# Nanobody replacements against an ADF-H domain protein

The nanobody covers a mixed surface on an ADF-H domain-containing protein from *Octactis speculum*: one face of an acidic helix, an exposed stretch of strand and the neighbouring loops. All structures and binding outcomes here are computed predictions, and none comes from an assay.

Target sequence: MASGIGVSDEAIALFEEFKLKKTSFGYLVFKIDGAEVVLDYGEDKTMPYADFAAEVAAKHPDDPRYLVIDYEYKTSDGRDADKIIFITWQPEYCSPRKKMPYSSTKLSLTSALVGIAKNLNATEISELDEAILLAECNKI

Starting binder: QVQLVETGGGLVQPGGSLRLSCTASGFTVSTKVMTWYRQAPGKQRELVAVILTNRDQTNYTDSVRGRFTISRDNTKNMVYLQMNSLKPEDTAVYYCNVMGSDSWGQGTQVTVSS

Backbone model:
Amino acid sequence: MASGIGVSDEAIALFEEFKLKKTSFGYLVFKIDGAEVVLDYGEDKTMPYADFAAEVAAKHPDDPRYLVIDYEYKTSDGRDADKIIFITWQPEYCSPRKKMPYSSTKLSLTSALVGIAKNLNATEISELDEAILLAECNKI
Amino acid sequence: QVQLVETGGGLVQPGGSLRLSCTASGFTVSTKVMTWYRQAPGKQRELVAVILTNRDQTNYTDSVRGRFTISRDNTKNMVYLQMNSLKPEDTAVYYCNVMGSDSWGQGTQVTVSS
């Protein structure tokens, strides 16, 4: 709540359509652009999560991003389910100057993006491993 | 001050094509996430297509994916919707808008009928 960085109305509106499955996106990537969090890009729901994670690490090796994933999985008792997962990507080599706005703006963004079920942090590709997402989604 | 005028609708047979145009004034389309929505009689307005500011990335609702293409011409300040392989269920009034705006134009009627 401490940063002066807001969330664009356009980003919020697109997230709402995404949450309601009214788009073909399965992933949204947000960035801070000046005084606002804006959508950077999205990826199609047919992209496997492992490919999305690899792409994030390759495209943003030293820049932070916010990742929003409509994660589809099987529950521990075998039922189909999905959850919206929010990941703050802050790669290890990224300077504190780049990281700080993302750390200070995170709460404002997650409050504006209503319906996030899990909130995770990642600093390297191993922390984006799908097993982590599945374990978080299956917690009691 | 902000105006969006939709044109290009009409009557077409199933399997046909139409190109919708959206003329914008009072703002620059390249600086905004632009959308097409549609509304069939008795139904809620639904998102059809979106074009992002970054690299003009596009996305579509599942029912039109592969058949419709959103694009824009920043020099003419226009947004387009190319609609191919039209089906009767595509019959609706089509609206362009800025993502998140509640200010709607009159739209353009598309009727797909044999």

Numbering runs sequentially along each chain, without an antibody scheme. Each trial alters the baseline, meaning the best design so far, and is compared with it.

At the outset, the binder's CDR1 and CDR3 loops meet the target helix around Glu10, while CDR2 reaches the strand at Leu39 and the loop at Ser24. Framework residues add hydrogen bonds and salt bridges.

## Trial 1: L52R and N54S

Suppose L52R and N54S enter the binder. What happens to binding?

Result: It would probably weaken greatly. In CDR2, Leu52 packs against target Leu39, and Asn54 hydrogen-bonds to the backbone and side chain of target Asp40. The variant has no reliable pose. Arginine may suit the nonpolar contact poorly, and serine may be too short, but their effects cannot be separated.

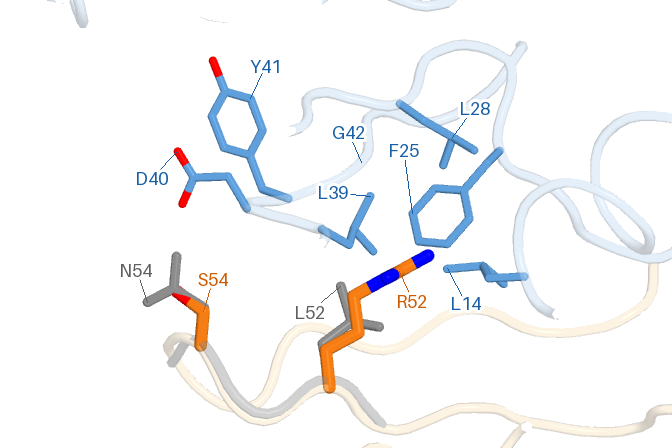
L52R and N54S on the earlier pose near target Leu39 and Asp40, with old side chains gray, new ones orange and target residues blue. Each close-up shows one of several predicted models, with close polar atoms joined by dashes; only those that persist from model to model count as bonds in the text.

## Trial 2: V33P

Does V33P improve, impair or maintain binding?

Result: It likely maintains it. Val33 in CDR1 rests against target Glu10 and hydrogen-bonds to it through the backbone. Proline has no backbone NH to donate, and the binder settles elsewhere, with Pro33 against target Ala50, Asp51 and Ala54. The tie therefore does not show that proline suits the original site. The baseline stays.

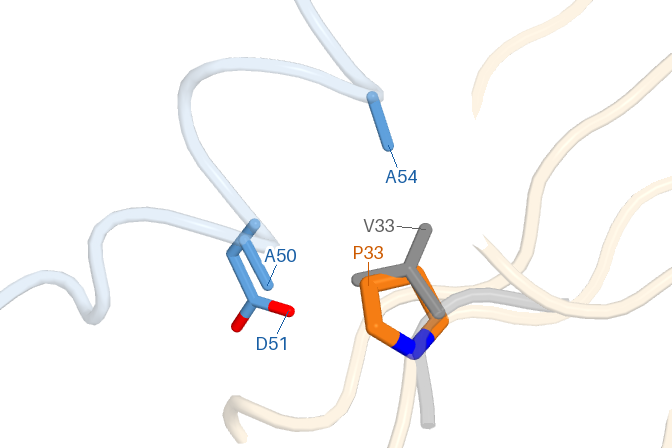
V33P beside target Ala50, Asp51 and Ala54, with the old binder laid onto the new pose.

## Trial 3: G100S

Does binding survive G100S intact?

Result: Yes, and it is predicted to improve greatly. Gly100 in CDR3 only grazes target Ala13, whereas serine packs against target Asp9. A small polar side chain plausibly fits this acidic spot, and may also steady the loop. G100S joins the baseline.

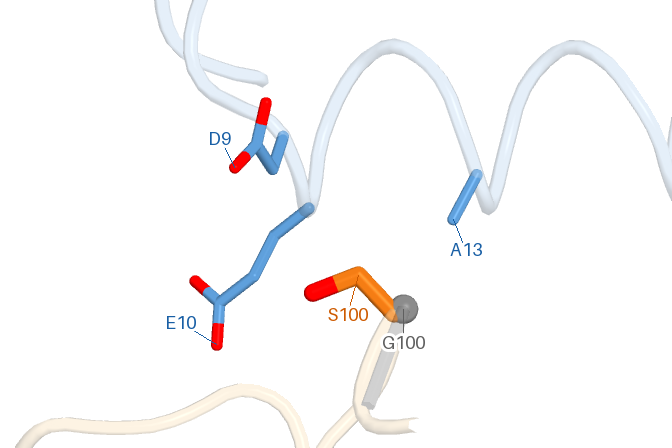
G100S beside target Asp9, Glu10 and Ala13.

## Trial 4: N59I and V98Y

In brief, what is the expected effect of N59I with V98Y?

Result: They are expected to diminish binding sharply. Asn59 in CDR2 hydrogen-bonds to the backbone of target Ser24 and packs against Ser24 and Phe25, while Val98 in CDR3 just brushes target Glu10. No dependable pose emerges. Isoleucine cannot supply the side-chain hydrogen bond, though tyrosine's bulk could also be responsible.

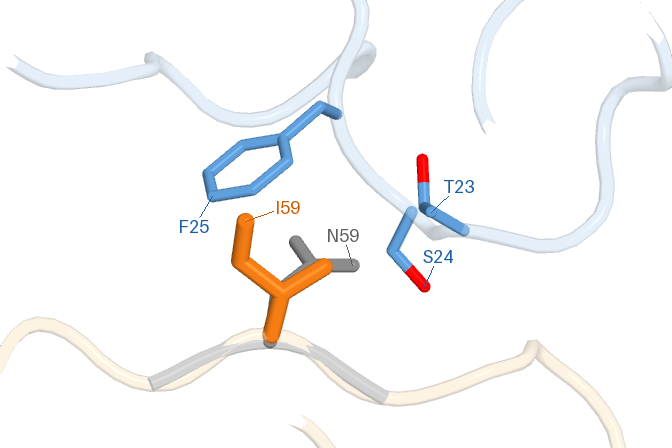
N59I on the earlier pose near target Thr23, Ser24 and Phe25.

## Trial 5: V33I and S100L

How does the variant with V33I and S100L bind compared with the baseline?

Result: It is predicted to bind far more weakly. Both replacements enlarge side chains facing the target helix, where Val33 meets Glu10 and Ser100 meets Asp9. The complex can no longer be placed with confidence. Leucine may be too bulky and greasy beside Asp9, but this pair cannot establish that.

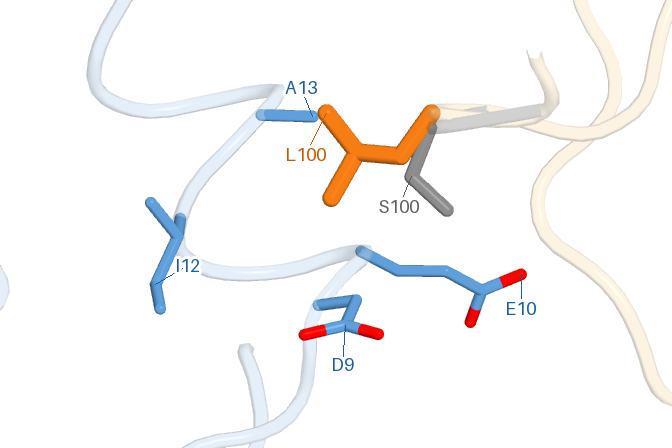
S100L on the earlier pose near target Asp9, Glu10 and Ala13.

## Trial 6: N59T

What happens to affinity when N59T is introduced?

Result: Predicted affinity falls steeply. The variant lacks a convincing pose, and here the change at position 59 stands alone. Threonine is polar, but its short, branched side chain probably cannot reproduce asparagine's combination of bonding to target Ser24 and packing against Ser24 and Phe25.

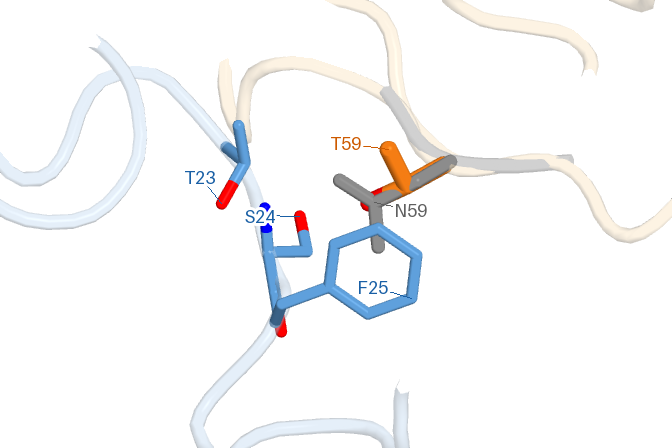
N59T on the earlier pose near target Ser24 and Phe25.

## Trial 7: N59I and S100T

Suppose the binder receives N59I and S100T. What happens to binding?

Result: It would probably become much weaker. The binder shifts to another pose. Position 59 leaves target Ser24 and Phe25 for Glu55 and Ala58, while position 100 trades target Asp9 for packing and a hydrogen bond with Asp129. These contacts apparently make a poor substitute, and either replacement could drive the move.

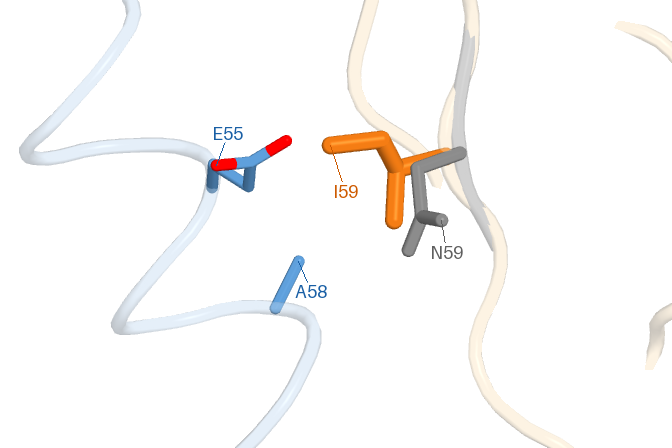
N59I beside target Glu55 and Ala58, with the old binder laid onto the new pose.

## Trial 8: R55G

Does R55G improve, impair or maintain binding?

Result: It likely impairs it severely. Arg55 in CDR2 lies near target Lys59, so removing its positive charge should ease repulsion. Yet no trustworthy pose remains, which the contacts do not explain. Glycine might make the loop too flexible.

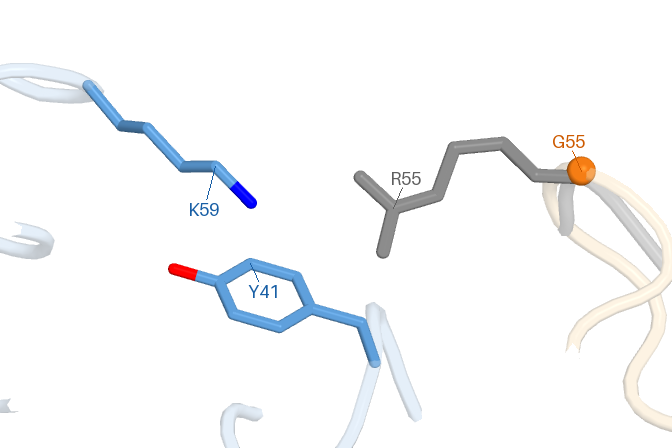
R55G on the earlier pose near target Tyr41 and Lys59.

## Trial 9: V33W

Does binding survive V33W intact?

Result: No, it is predicted to weaken greatly. Tryptophan keeps the backbone hydrogen bond and packing with target Glu10, and also reaches Ala11, Leu14 and Leu39. However, binder Leu52 loses its contact with Leu39. The large ring seems to spread at the expense of its neighbour's fit.

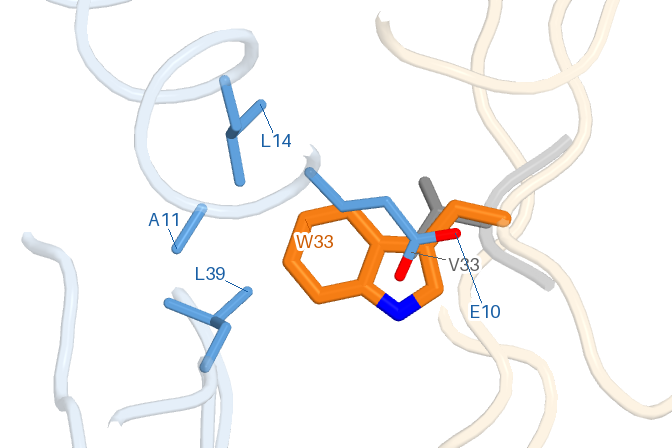
V33W among target Glu10, Ala11, Leu14 and Leu39.

## Trial 10: R55K and T58I

What effect on binding is expected from R55K with T58I?

Result: Binding is expected to drop sharply. Lysine retains the positive charge that Arg55 holds near target Lys59, and isoleucine removes the hydroxyl of Thr58, a CDR2 residue that only skims target Phe25. The variant finds no reliable pose. These marginal contacts do not reveal why, or which replacement matters.

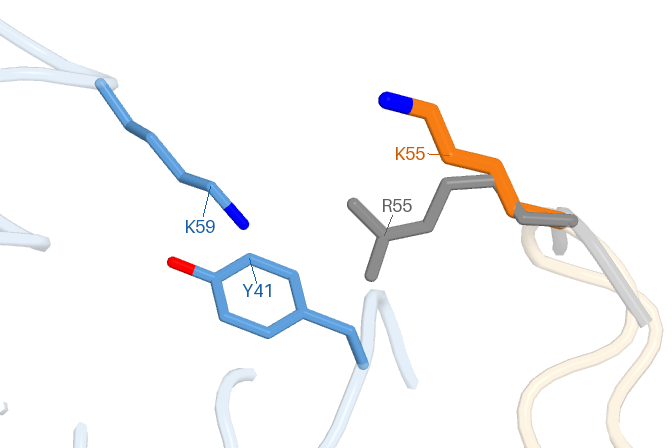
R55K on the earlier pose near target Tyr41 and Lys59.

## Trial 11: V33I and R55W

How does the variant with V33I and R55W compare with the baseline?

Result: It is modelled to bind far more tightly. Ile33 preserves valine's backbone hydrogen bond and packing with target Glu10. Trp55 makes no persistent target contact, but the charge clash with target Lys59 is gone. Framework Tyr37 also gains packing against target Glu17.

Tryptophan may remove the repulsion without loosening the loop as glycine might, and isoleucine may fit more snugly. Neither is tested alone, so the credit belongs to the pair, and both join the baseline.

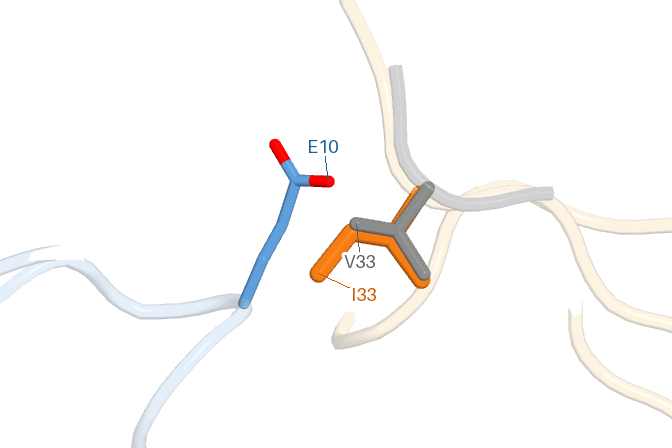
V33I beside target Glu10.

## Trial 12: I33W and M99A

What happens to affinity with I33W and M99A?

Result: Computed affinity falls steeply. Ile33 sits against target Glu10, and Met99 in CDR3 lies across target Glu10, Ala13 and Leu14. No credible pose is found. Alanine probably gives up much of that helix packing, but tryptophan at 33 fares badly alone in trial 9, so the cost of M99A is uncertain.

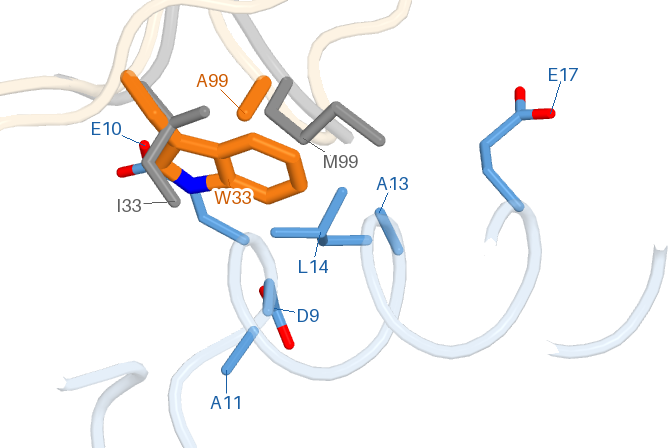
I33W and M99A on the earlier pose near target Glu10, Ala13 and Leu14.

## Trial 13: I33K

Suppose I33K is introduced. What happens to binding?

Result: It would probably weaken a great deal. Lysine could in principle pair with target Glu10, yet the variant has no dependable pose. Ile33 engages Glu10 through its backbone and by packing, so a compact nonpolar shape seems more useful here than an opposite charge.

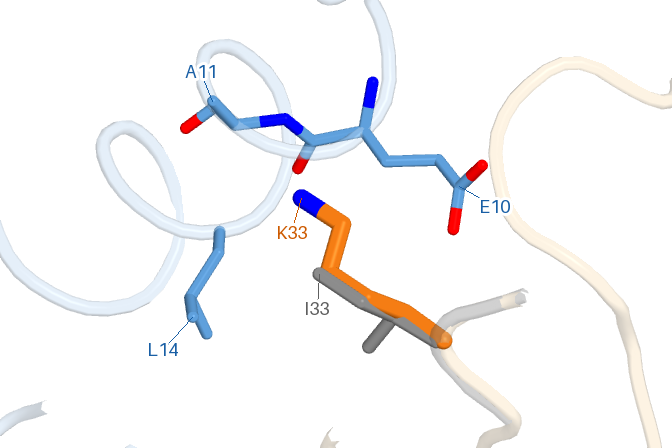
I33K on the earlier pose near target Glu10, Ala11 and Leu14.

## Trial 14: N59P and V98I

Do N59P and V98I together improve, impair or maintain binding?

Result: They likely impair it severely. In this baseline, Asn59 bonds to both the backbone and side chain of target Ser24 and packs against Ser24 and Phe25. Val98 scarcely meets target Glu10. The variant's placement is unreliable. Proline, which lacks the side-chain amide and constrains the backbone, is the likelier cause, though it is not isolated.

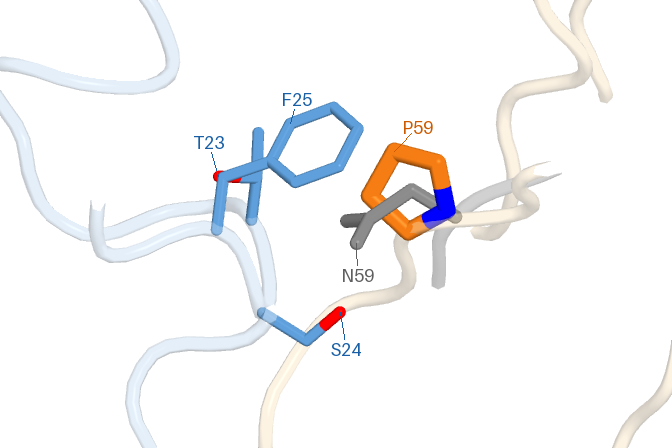
N59P beside target Thr23, Ser24 and Phe25.

## Trial 15: L52I and N59S

Does binding survive L52I with N59S intact?

Result: No, it is predicted to become much weaker. Ile52 keeps leucine's contact with target Leu39 and adds Phe25. Ser59 retains the hydrogen bonds to target Ser24 and the Phe25 contact, but stops packing against Ser24.

In the framework, Tyr37 loses its packing on target Glu17, and Thr61 its hydrogen bond to the backbone of target Lys22. One or both of these modest replacements may change how the whole binder sits.

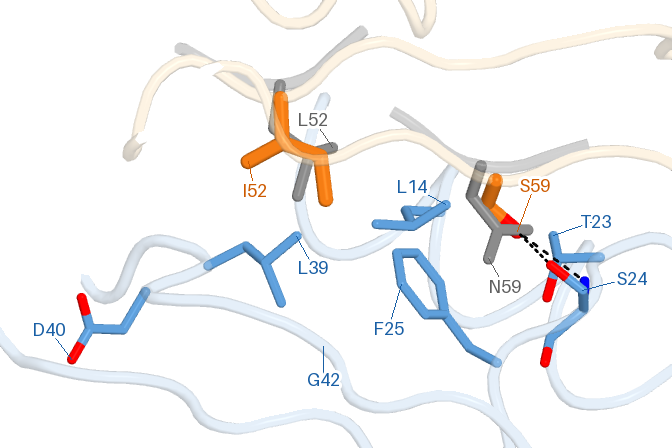
N59S and L52I near target Ser24, Phe25 and Leu39.

## Trial 16: Q57N

In short, what is the expected effect of Q57N?

Result: It is expected to diminish binding. Gln57 in CDR2 hydrogen-bonds to the backbone of target Gly42 and packs against Phe25. The shorter asparagine keeps the bond but loses the packing.

Binder Ile33 gains contact with target Leu39, Leu52 with Tyr41, and Asn59 bonds to the Phe25 backbone. Meanwhile, Tyr37 stops packing against target Glu17, and Asn59 loses its bond to the Ser24 side chain. The gains apparently fall short of the losses.

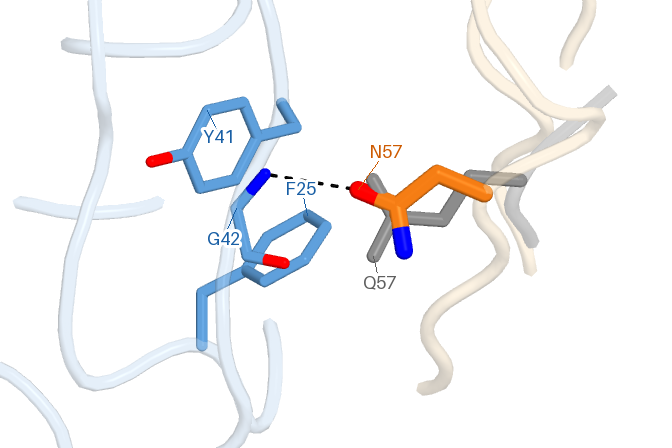
Q57N beside target Phe25, Tyr41 and Gly42.

## Trial 17: L52P

How does the L52P variant bind compared with the baseline?

Result: It is predicted to bind far more weakly, with no convincing pose. Proline probably cannot match leucine's reach to target Leu39, and its ring may distort the CDR2 backbone that positions Asn54 and Gln57.

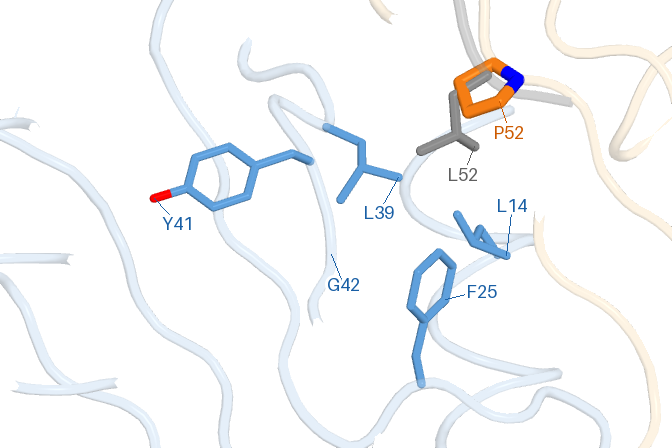
L52P on the earlier pose near target Phe25, Leu39 and Tyr41.

## Trial 18: S100R

What happens to affinity when S100R is introduced?

Result: Predicted affinity drops sharply. Arginine keeps serine's packing against target Asp9 and reaches Ala13, but forms no salt bridge. Binder Asp62 gains a hydrogen bond to target Ser24, while Asn59 loses its bond to that side chain and Tyr37 its packing on target Glu17. The long side chain may nudge the binder out of its better fit.

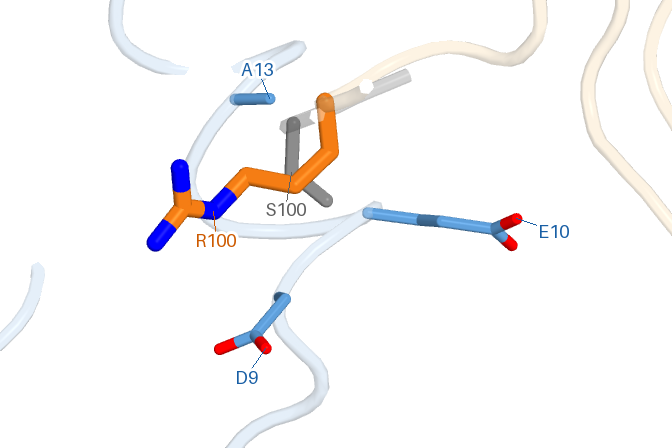
S100R beside target Asp9, Glu10 and Ala13.

## The resulting design

The best design comes from trial 11 and carries V33I, R55W and G100S. It is predicted to bind far better than the starting nanobody, with a confidently modelled interface.

Final binder: QVQLVETGGGLVQPGGSLRLSCTASGFTVSTKIMTWYRQAPGKQRELVAVILTNWDQTNYTDSVRGRFTISRDNTKNMVYLQMNSLKPEDTAVYYCNVMSSDSWGQGTQVTVSS

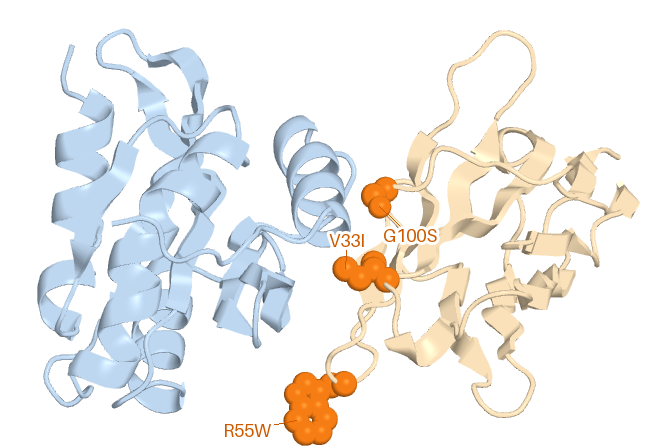
The final complex, with the target pale blue, the binder pale orange and side chains that differ from the start as orange spheres.

## What this target wants from a binder

On the target helix, the predictions favor close packing over added positive charge. Binder position 33 suits a compact, branched nonpolar residue whose backbone bonds to Glu10. Position 100 suits a small serine against Asp9, with Met99 lying across the helix beside it.

Along the target strand and loop, they favor Leu52 against Leu39, Asn54 bonding to Asp40, and a glutamine at 57 long enough to meet both Gly42 and Phe25. Asn59 supplies bonding and packing at Ser24, and every variant replacing it fares far worse. At 55, near target Lys59, uncharged tryptophan is favored, though only in company with Ile33.

The framework shares the modelled interface. Tyr37 and Leu47 meet target Glu17, Tyr60 and Thr61 bond to the Ser24 and Lys22 loop, and Asp62 and Arg65 form salt bridges with target Lys45 and Asp44, respectively.

The predictions disfavor tryptophan or lysine at 33, proline at 52, glycine at 55, a shorter amide at 57 and arginine at 100. They also caution against gaining a local contact at the cost of established ones elsewhere.